The binder covers a patch of strands and loops on a PhnB-like domain-containing protein. Neighbouring phenylalanine and tryptophan side chains in one loop join several strand methionines to form a hydrophobic surface, flanked by polar and charged groups.

Target sequence: MAAVNPYITFNGTCEEAFNFYKSVFGGDFAYIGKFKDMPSEYPMAESEKEKIMHVSLPIGNTVLMGSDAAEGFGGDYKEGNNITVSINTDSEEEATRIFNGLSTGGKVGMPLNKTFWGAYFGMFTDKFGINWMVNYDYEQK

The starting design is a helical minibinder of 84 residues that meets this surface mainly through helices 1 and 4.

Starting sequence: SKQAIKEFFQGLYQLGYQAFQGSGAPDFFKEYMYDLFKRAADAAEKKGNKELAKALRKALKSEQLSKELDLMLEQLRKNKAADQ

Predicted structure:
Amino acid sequence: MAAVNPYITFNGTCEEAFNFYKSVFGGDFAYIGKFKDMPSEYPMAESEKEKIMHVSLPIGNTVLMGSDAAEGFGGDYKEGNNITVSINTDSEEEATRIFNGLSTGGKVGMPLNKTFWGAYFGMFTDKFGINWMVNYDYEQK
Amino acid sequence: SKQAIKEFFQGLYQLGYQAFQGSGAPDFFKEYMYDLFKRAADAAEKKGNKELAKALRKALKSEQLSKELDLMLEQLRKNKAADQ
């Protein structure tokens, strides 16, 4: 059975973003490493060495991952608006906590509320420009 | 299936949000969304998906859809003001 795990590229803000995500979702990083932790043969500016080469945050049965774009490692960084990550939750309380936490400093599209199709649902862009949906289905099977 | 119908509605909200995120004319949002739901219902009926068509037409009659779209419109207006 295939699974899908989001991988997000940042432009120097990955550590700040993942500390933020960890504070909302909880848990611990399965891995976090900087470019300076790589073998010494790669030439790199000092400012690039502190950027995140890779980080992973397990969330339930999936893994949220990220890195910073760096000279020679990420190519040209560009932000888009064409991807949204949907979060399924196990309760109204969990959905509320995650929505309120992740949307802090961002832009809300759909306030979290009980929808006509039987879900507790909201949509927003977080303060790092990442698009999210938060969902809880009242009639879970 | 009920789950697929719920995901379809999430998709329609996403389409509307994307279309009007950063828009200079958010006040057209509700008209756009009602037209989208109507067209989706017609398309579902043409394809023989009677379950989806029925759900869409029920949503079009509901006060709850109108209220939810008002919530989204309020956010679109706030987001426009913040960008100025």
């Amino acid at each position: 059975m295939a699974a899908v795990n989001p991988y997000i590229t940042f432009n120097g803000t990955c550590e700040e973003a993942f500390n933020f995500y960890k504070s909302v979702f909880g848990g611990d990083f399965a891995y976090i490493g900087k470019f300076k932790d790589m073998p010494s043969e790669y030439p790199m500016a000092e400012s690039e060495k502190e950027k995140i080469m890779h980080v992973s945050l397990p969330i339930g049965n999936t893994v949220l991952m990220g890195s910073d774009a760096a000279e020679g490692f990420g190519g040209d960084y560009k932000e888009g608006n064409n991807i949204t990550v949907s979060i399924n939750t196990d309760s109204e309380e969990e959905a509320t906590r995650i929505f309120n936490g992740l949307s802090t400093g961002g832009k809300v599209g759909m306030p979290l509320n009980k929808t006509f199709w039987g879900a507790y649902f909201g949509m927003f862009t977080d303060k790092f420009g990442i698009n999210w949906m938060v969902n809880y289905d009242y009639e879970q099977k | 299936s009920k789950q697929a119908i719920k995901e379809f509605f999430q998709g329609l909200y996403q389409l509307g949000y994307q279309a009007f995120q950063g828009s200079g004319a958010p006040d057209f949002f509700k008209e756009y969304m009602y037209d989208l739901f109507k067209r989706a219902a017609d398309a579902a009926e043409k394809k023989g998906n009677k379950e989806l068509a029925k759900a869409l037409r029920k949503a079009l009659k509901s006060e709850q859809l109108s209220k939810e779209l008002d919530l989204m419109l309020e956010q679109l207006r706030k987001n426009k003001a913040a960008d100025q």

All structures and effects on binding described here come from computational modelling and assessment of the interface, not from experiment. Each step mutates the best binder so far, called the incumbent, and its mutations are carried forward only if predicted binding improves.

## Step 1: Lys6Met, Gln75Val, Asn79Arg

Binder Lys6, in helix 1, rests against target Trp117. In helix 4, Gln75 lies over target Val108, Gly109 and Pro111, while Asn79 touches target Lys107 and hydrogen-bonds to the Val108 backbone. As far as predicted binding goes, these mutations are detrimental. The variant cannot be placed reliably on the target, so the cause is uncertain; losing the backbone hydrogen bond is one possibility.

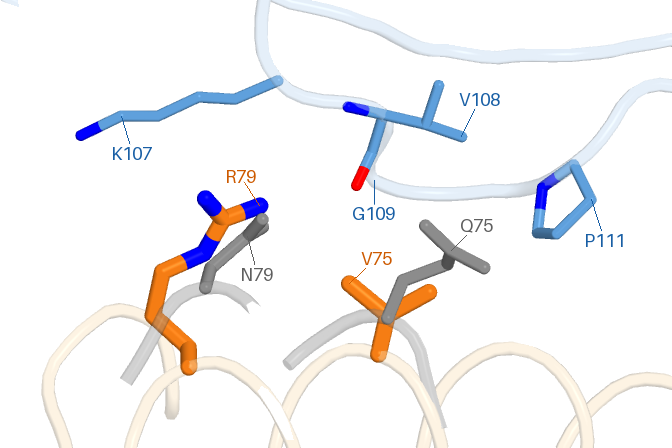
Gln75Val and Asn79Arg beside target Lys107, Val108, Gly109 and Pro111, with old side chains gray, new ones orange and target residues blue. In every panel, a dashed line is a polar contact in that particular model; only those that persist from model to model count as bonds in the text.

## Step 2: Phe9His, Glu68Met

Binder Phe9, in helix 1, contacts target Phe116 and Trp117. Glu68, in helix 4, meets target Met110 and Thr115 and hydrogen-bonds to the Phe116 backbone. Carrying both mutations, the binder is predicted to be greatly impaired relative to the incumbent. No dependable bound arrangement emerges. Weaker aromatic packing and the loss of a polar partner for the backbone could both contribute.

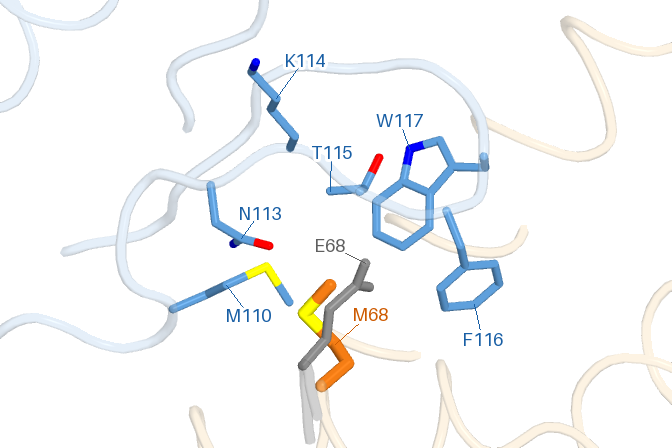
Glu68Met beside target Met110 and the stretch from Asn113 to Trp117.

## Step 3: Gln14Arg, Glu68Asn

Binder Gln14, in helix 1, hydrogen-bonds to target Thr84 and touches Met133; binder Glu68 engages the target's Phe116 backbone. With the two replaced, modelled binding improves, and this variant becomes the incumbent.

Arg14 keeps both partners and adds a hydrogen bond to the backbone of target Asn82. Asn68 bonds to the target's Lys114 backbone instead, and binder Tyr13 and Gln64 gain contacts. Arginine's reach and asparagine's compact amide may allow a closer fit, though their contributions cannot be separated.

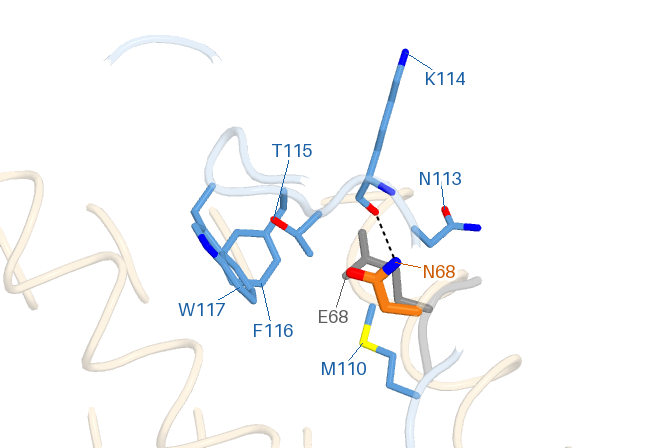
Glu68Asn with target Met110, Lys114, Thr115 and Phe116.

## Step 4: Phe9His, Arg14Ala, Tyr17Phe

Along helix 1, Phe9 meets target Phe116 and Trp117, Arg14 bonds to target Asn82 and Thr84, and Tyr17 covers target Gly109 and Met123. The mutations are expected to weaken the complex. His9 and Phe17 retain their partners, but Ala14 only grazes target Met123 and Met133, and binder Gln18 loses a bond to the backbone of target Asn81. The missing hydrogen bonds are a plausible cause.

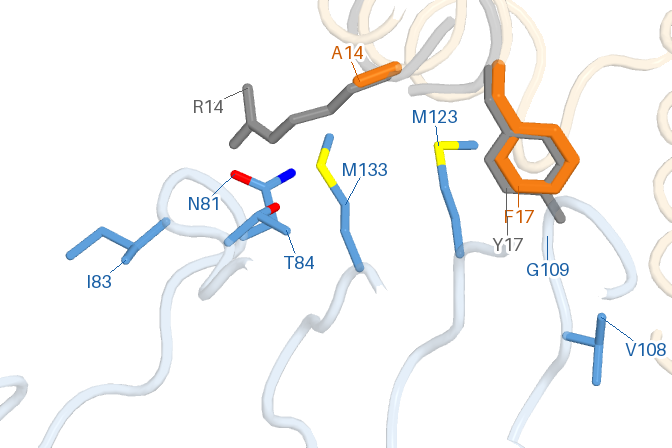
Arg14Ala and Tyr17Phe with target Asn81, Thr84, Gly109, Met123 and Met133.

## Step 5: Phe37Ile, Leu71His

Phe37 reaches from helix 2 to target Phe116, and Leu71 in helix 4 lies against target Pro111 and Asn113. With these mutations, the modelled binder may well bind less avidly. His71 keeps the proline contact and hydrogen-bonds to Asn113, but Ile37 makes no lasting contact with the target. The new bond apparently fails to offset reduced hydrophobic cover.

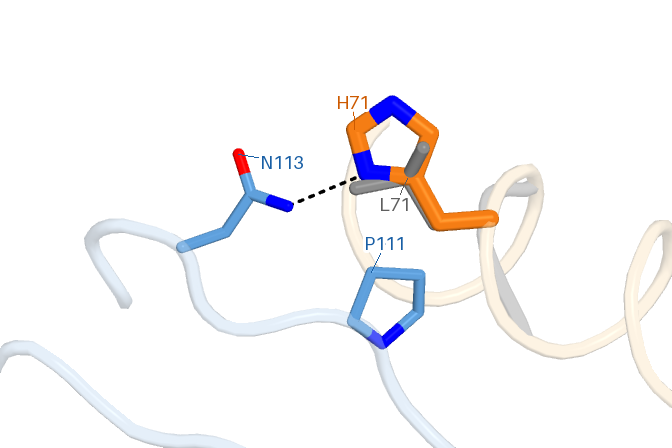
Leu71His next to target Pro111 and Asn113.

## Step 6: Tyr13Met, Asn79Phe

Tyr13, in helix 1, sits among target Met110, Phe116, Trp117 and Phe121; binder Asn79 engages target Lys107 and Val108. Applied to the incumbent, the pair is predicted to be detrimental to binding. Met13 does not reach Phe121, Phe79 cannot make the Val108 backbone bond, and binder Asp83 loses its salt bridge to Lys107. Either mutation could be responsible.

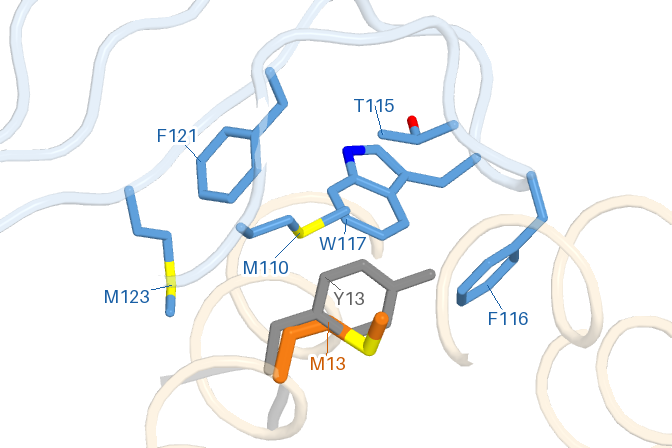
Tyr13Met among target Met110, Phe116, Trp117 and Phe121.

## Step 7: Phe9His, Gln64Val

Binder Phe9 touches target Phe116 and Trp117. Gln64, in helix 4, runs along target Lys114, Thr115 and Phe116, hydrogen-bonding to the Lys114 backbone. In terms of computed binding, the combination is unfavorable. His9 still meets both rings, whereas Val64 loses Lys114 entirely. Valine's lack of a hydrogen-bonding side chain may matter, as may histidine's polarity in a hydrophobic site.

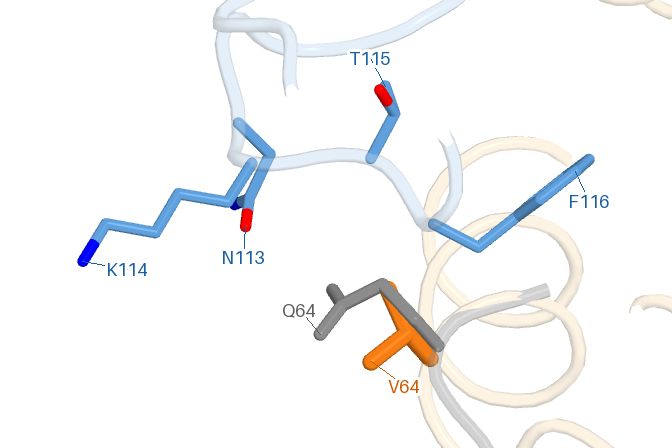
Gln64Val alongside target Asn113, Lys114, Thr115 and Phe116.

## Step 8: Glu7Arg, Gly24Asp

Neither Glu7, in helix 1, nor Gly24, in a binder loop, contacts the target consistently. Bearing both mutations, the binder is improved in predicted binding and replaces the incumbent. Arg7 forms a salt bridge with target Asp137, while Asp24 remains unengaged. Exchanging a like charge for an opposite one near Asp137 is the likelier explanation, although neither mutation is tested alone.

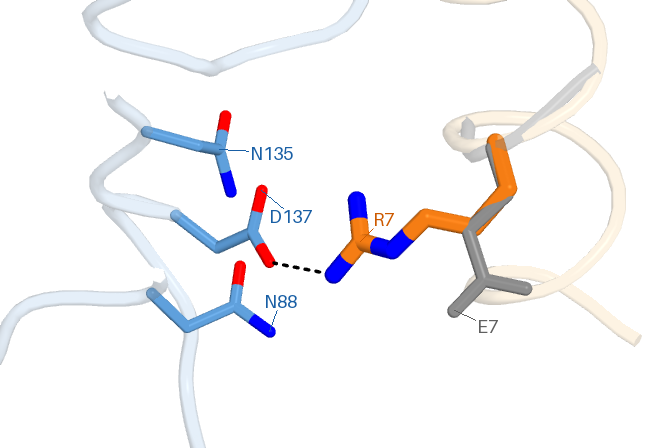
Glu7Arg with target Asn88, Asn135 and Asp137.

## Step 9: Lys50Thr, Met72Tyr

Lys50, in helix 3, has no regular target partner, and Met72, in helix 4, touches target Met110. On mutating both, computed binding deteriorates against the incumbent. Tyr72 adds target Pro111, but binder Gln64, Asn68 and Gln75 lose packing against target Lys114, Met110 and Gly109, respectively. In these surroundings, the bulkier ring may unsettle helix 4.

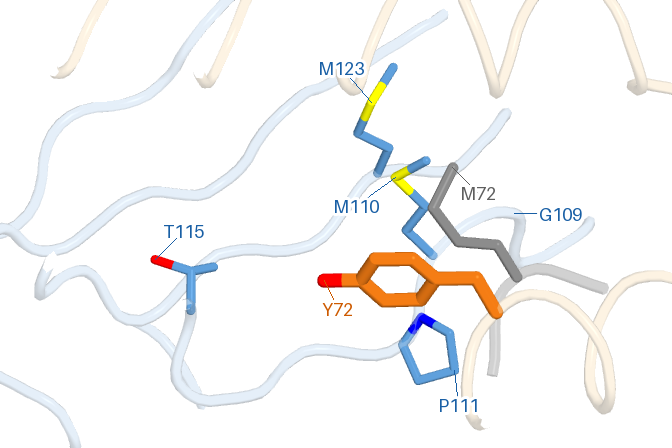
Met72Tyr near target Gly109, Met110 and Pro111.

## Step 10: Met72Tyr, Leu73Ala

Binder Met72 rests on target Met110, while its neighbour Leu73 has no persistent interface contact. The expected effect of this pair is a weaker complex. Tyr72 again reaches target Pro111, the same losses recur at binder Gln64 and Asn68, and binder Arg14 leaves target Met133. The repetition suggests that this incumbent accommodates the tyrosine poorly.

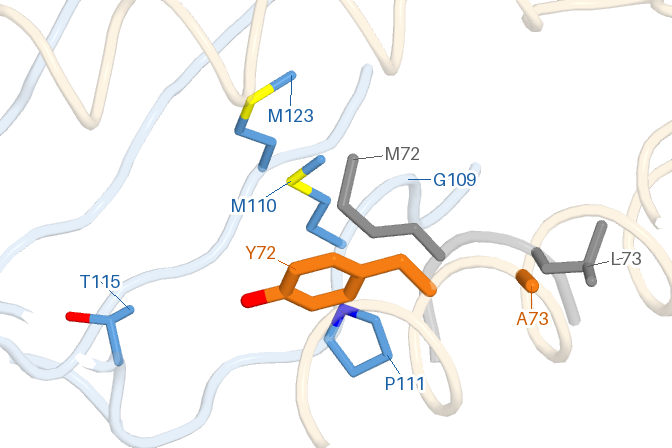
Met72Tyr and Leu73Ala with target Met110, Pro111 and Met123.

## Step 11: Tyr13Arg, Leu65Glu

Binder Tyr13 occupies the hydrophobic cluster around target Phe116 and Trp117, and Leu65 meets Phe116 from helix 4. With both replaced, the binder is predicted to bind far less avidly. Its position on the target becomes uncertain, leaving no contacts to interpret. Burying charged groups against nonpolar rings probably costs too much in lost hydration.

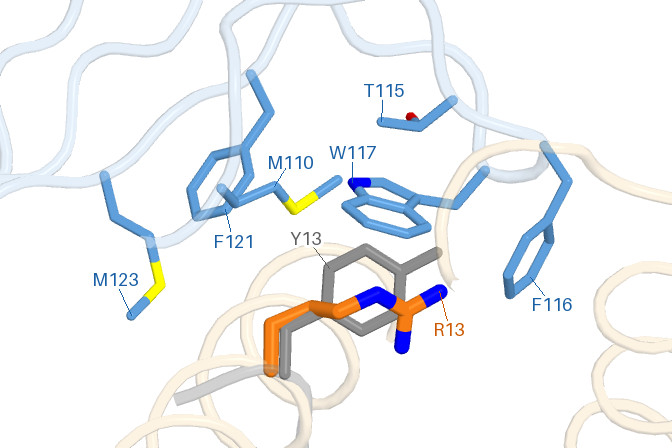
Tyr13Arg with target Met110, Phe116, Trp117 and Phe121.

## Step 12: Gln64Ala, Met72Glu

Binder Gln64 bonds to the target's Lys114 backbone, and binder Met72 covers target Met110. Introduced together, the mutations are predicted to be strongly detrimental to binding. Ala64 retains only target Phe116, and Glu72 sets a carboxylate against Met110. Binder Gln10 also trades target Trp117 and Asn135 for Ser86. A lost backbone bond and a poorly placed charge probably compound each other.

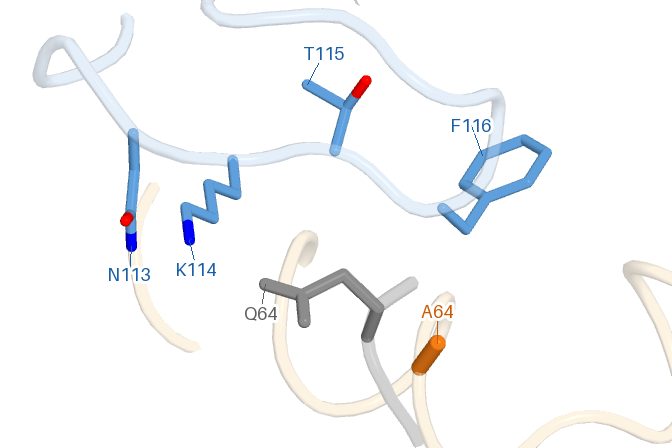
Gln64Ala beside target Asn113, Lys114, Thr115 and Phe116.

## Step 13: Tyr13Phe, Tyr17Arg

Binder Tyr13 contacts target Met110, Phe116, Trp117 and Phe121, and binder Tyr17 lies over target Gly109 and Met123. Where predicted binding is concerned, the pair is harmful. Arg17 gains hydrogen bonds to target Thr125 and the Lys107 backbone, but Phe13 loses Phe121 and binder Gln64 packs less extensively. These mixed changes give no clear explanation.

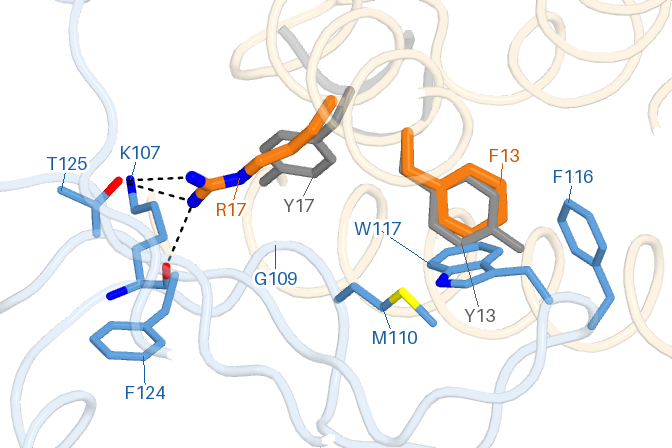
Tyr13Phe and Tyr17Arg with target Lys107, Gly109, Phe116, Trp117 and Thr125.

## Step 14: Leu65Phe, Ser66Arg, Met72Tyr

In helix 4, Leu65 touches target Phe116, Ser66 has no stable partner, and Met72 meets target Met110. Carrying all three mutations, the binder falls below the incumbent in modelled binding. Phe65 keeps Phe116 and Arg66 stays unengaged. Tyr72 adds target Pro111, with the familiar packing losses at binder Gln64 and Asn68, again suggesting crowding.

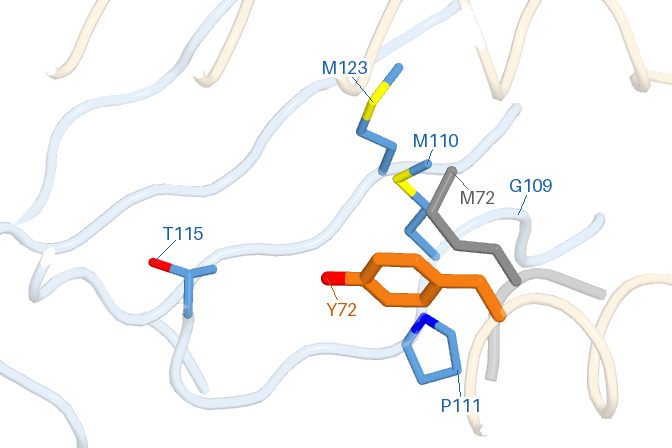
Met72Tyr with target Met110, Pro111, Thr115 and Met123.

## Step 15: Tyr17Ile, Gln75Ile

Binder Tyr17 covers target Gly109 and Met123, and binder Gln75 spans target Val108, Gly109 and Pro111. With isoleucine at both sites, predicted binding declines. Ile17 keeps its partners, but Ile75 loses Gly109, and binder Asn79 and Asp83 release target Lys107 and Val108. Beta-branched side chains suit helices poorly, which may help explain why the end of helix 4 disengages.

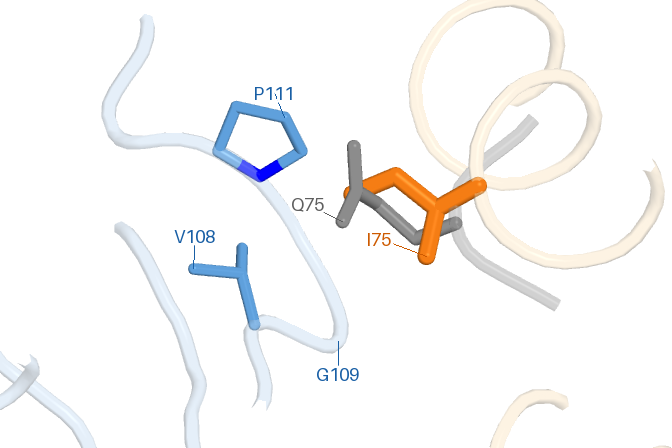
Gln75Ile beside target Val108, Gly109 and Pro111.

## Step 16: Tyr13Met, Leu65Phe, Met72Tyr

Binder Tyr13 and Met72 both touch target Met110, while Tyr13 and Leu65 share target Phe116. These mutations are expected to strengthen the complex, and all three are kept.

Met13 retains target Phe116 and Trp117 but leaves Met110, which Tyr72 covers along with Pro111. Phe65 stays against Phe116, and binder Lys6 gains target Gly118 and Tyr138, although binder Gln10 and Arg14 lose some contacts. Each mutation has appeared in an unfavorable combination, so they may depend on one another: a slimmer, flexible residue at position 13 could make room for the new rings.

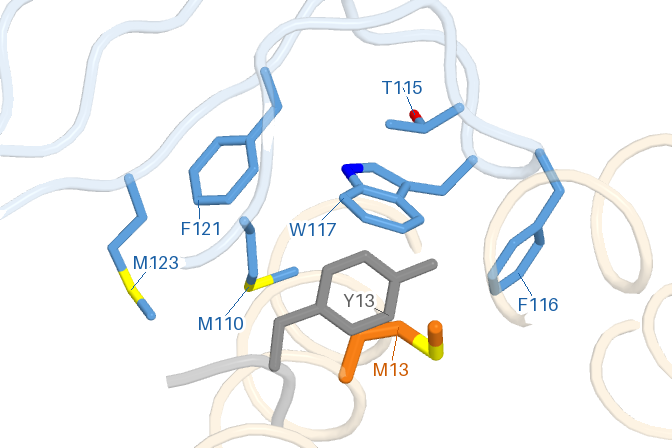
Tyr13Met with target Met110, Phe116, Trp117 and Phe121.

## The resulting design

The step 16 variant is the best overall and is predicted to bind far better than the starting design. It carries Glu7Arg, Tyr13Met, Gln14Arg, Gly24Asp, Leu65Phe, Glu68Asn and Met72Tyr.

Final sequence: SKQAIKRFFQGLMRLGYQAFQGSDAPDFFKEYMYDLFKRAADAAEKKGNKELAKALRKALKSEQFSKNLDLYLEQLRKNKAADQ

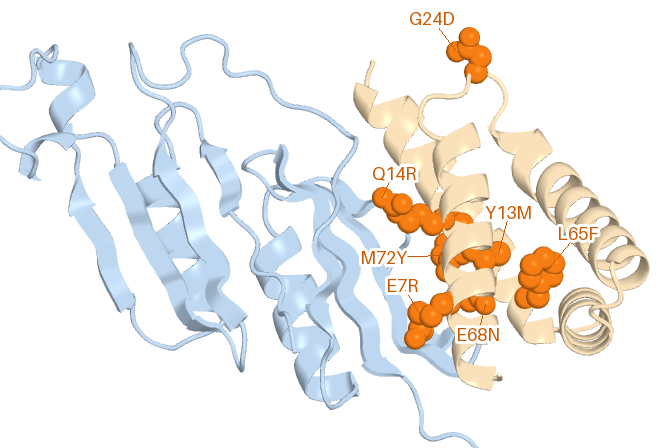
The whole final complex, with the target pale blue, the binder pale orange and side chains that differ from the start as orange spheres.

The predictions favor a hydrophobic enclosure for target Phe116, built from binder Phe9, Met13, Phe37, Ala59 and Phe65, with Lys6, Phe9, Gln10 and Met13 covering target Trp117. Binder Tyr17 and Tyr72 extend this cover over target Met110 and its neighbours. Side-chain sizes seem best chosen jointly, since Tyr72 is favored only in the combination containing Met13.

Around this core, the models favor amides at binder positions 64, 68 and 79 that hydrogen-bond to the target backbone, along with Gln75 against target Val108 and Pro111. Binder Arg14 bonds to target Thr84, and binder Arg7 and Asp83 complement the charges of target Asp137 and Lys107.

Because every step combines mutations, individual liabilities remain inferences. The predictions argue against charges at binder positions 13, 65 and 72, histidine at 9, a smaller side chain at 37, and nonpolar replacements for the hydrogen-bonding residues at 14, 64, 68 and 79.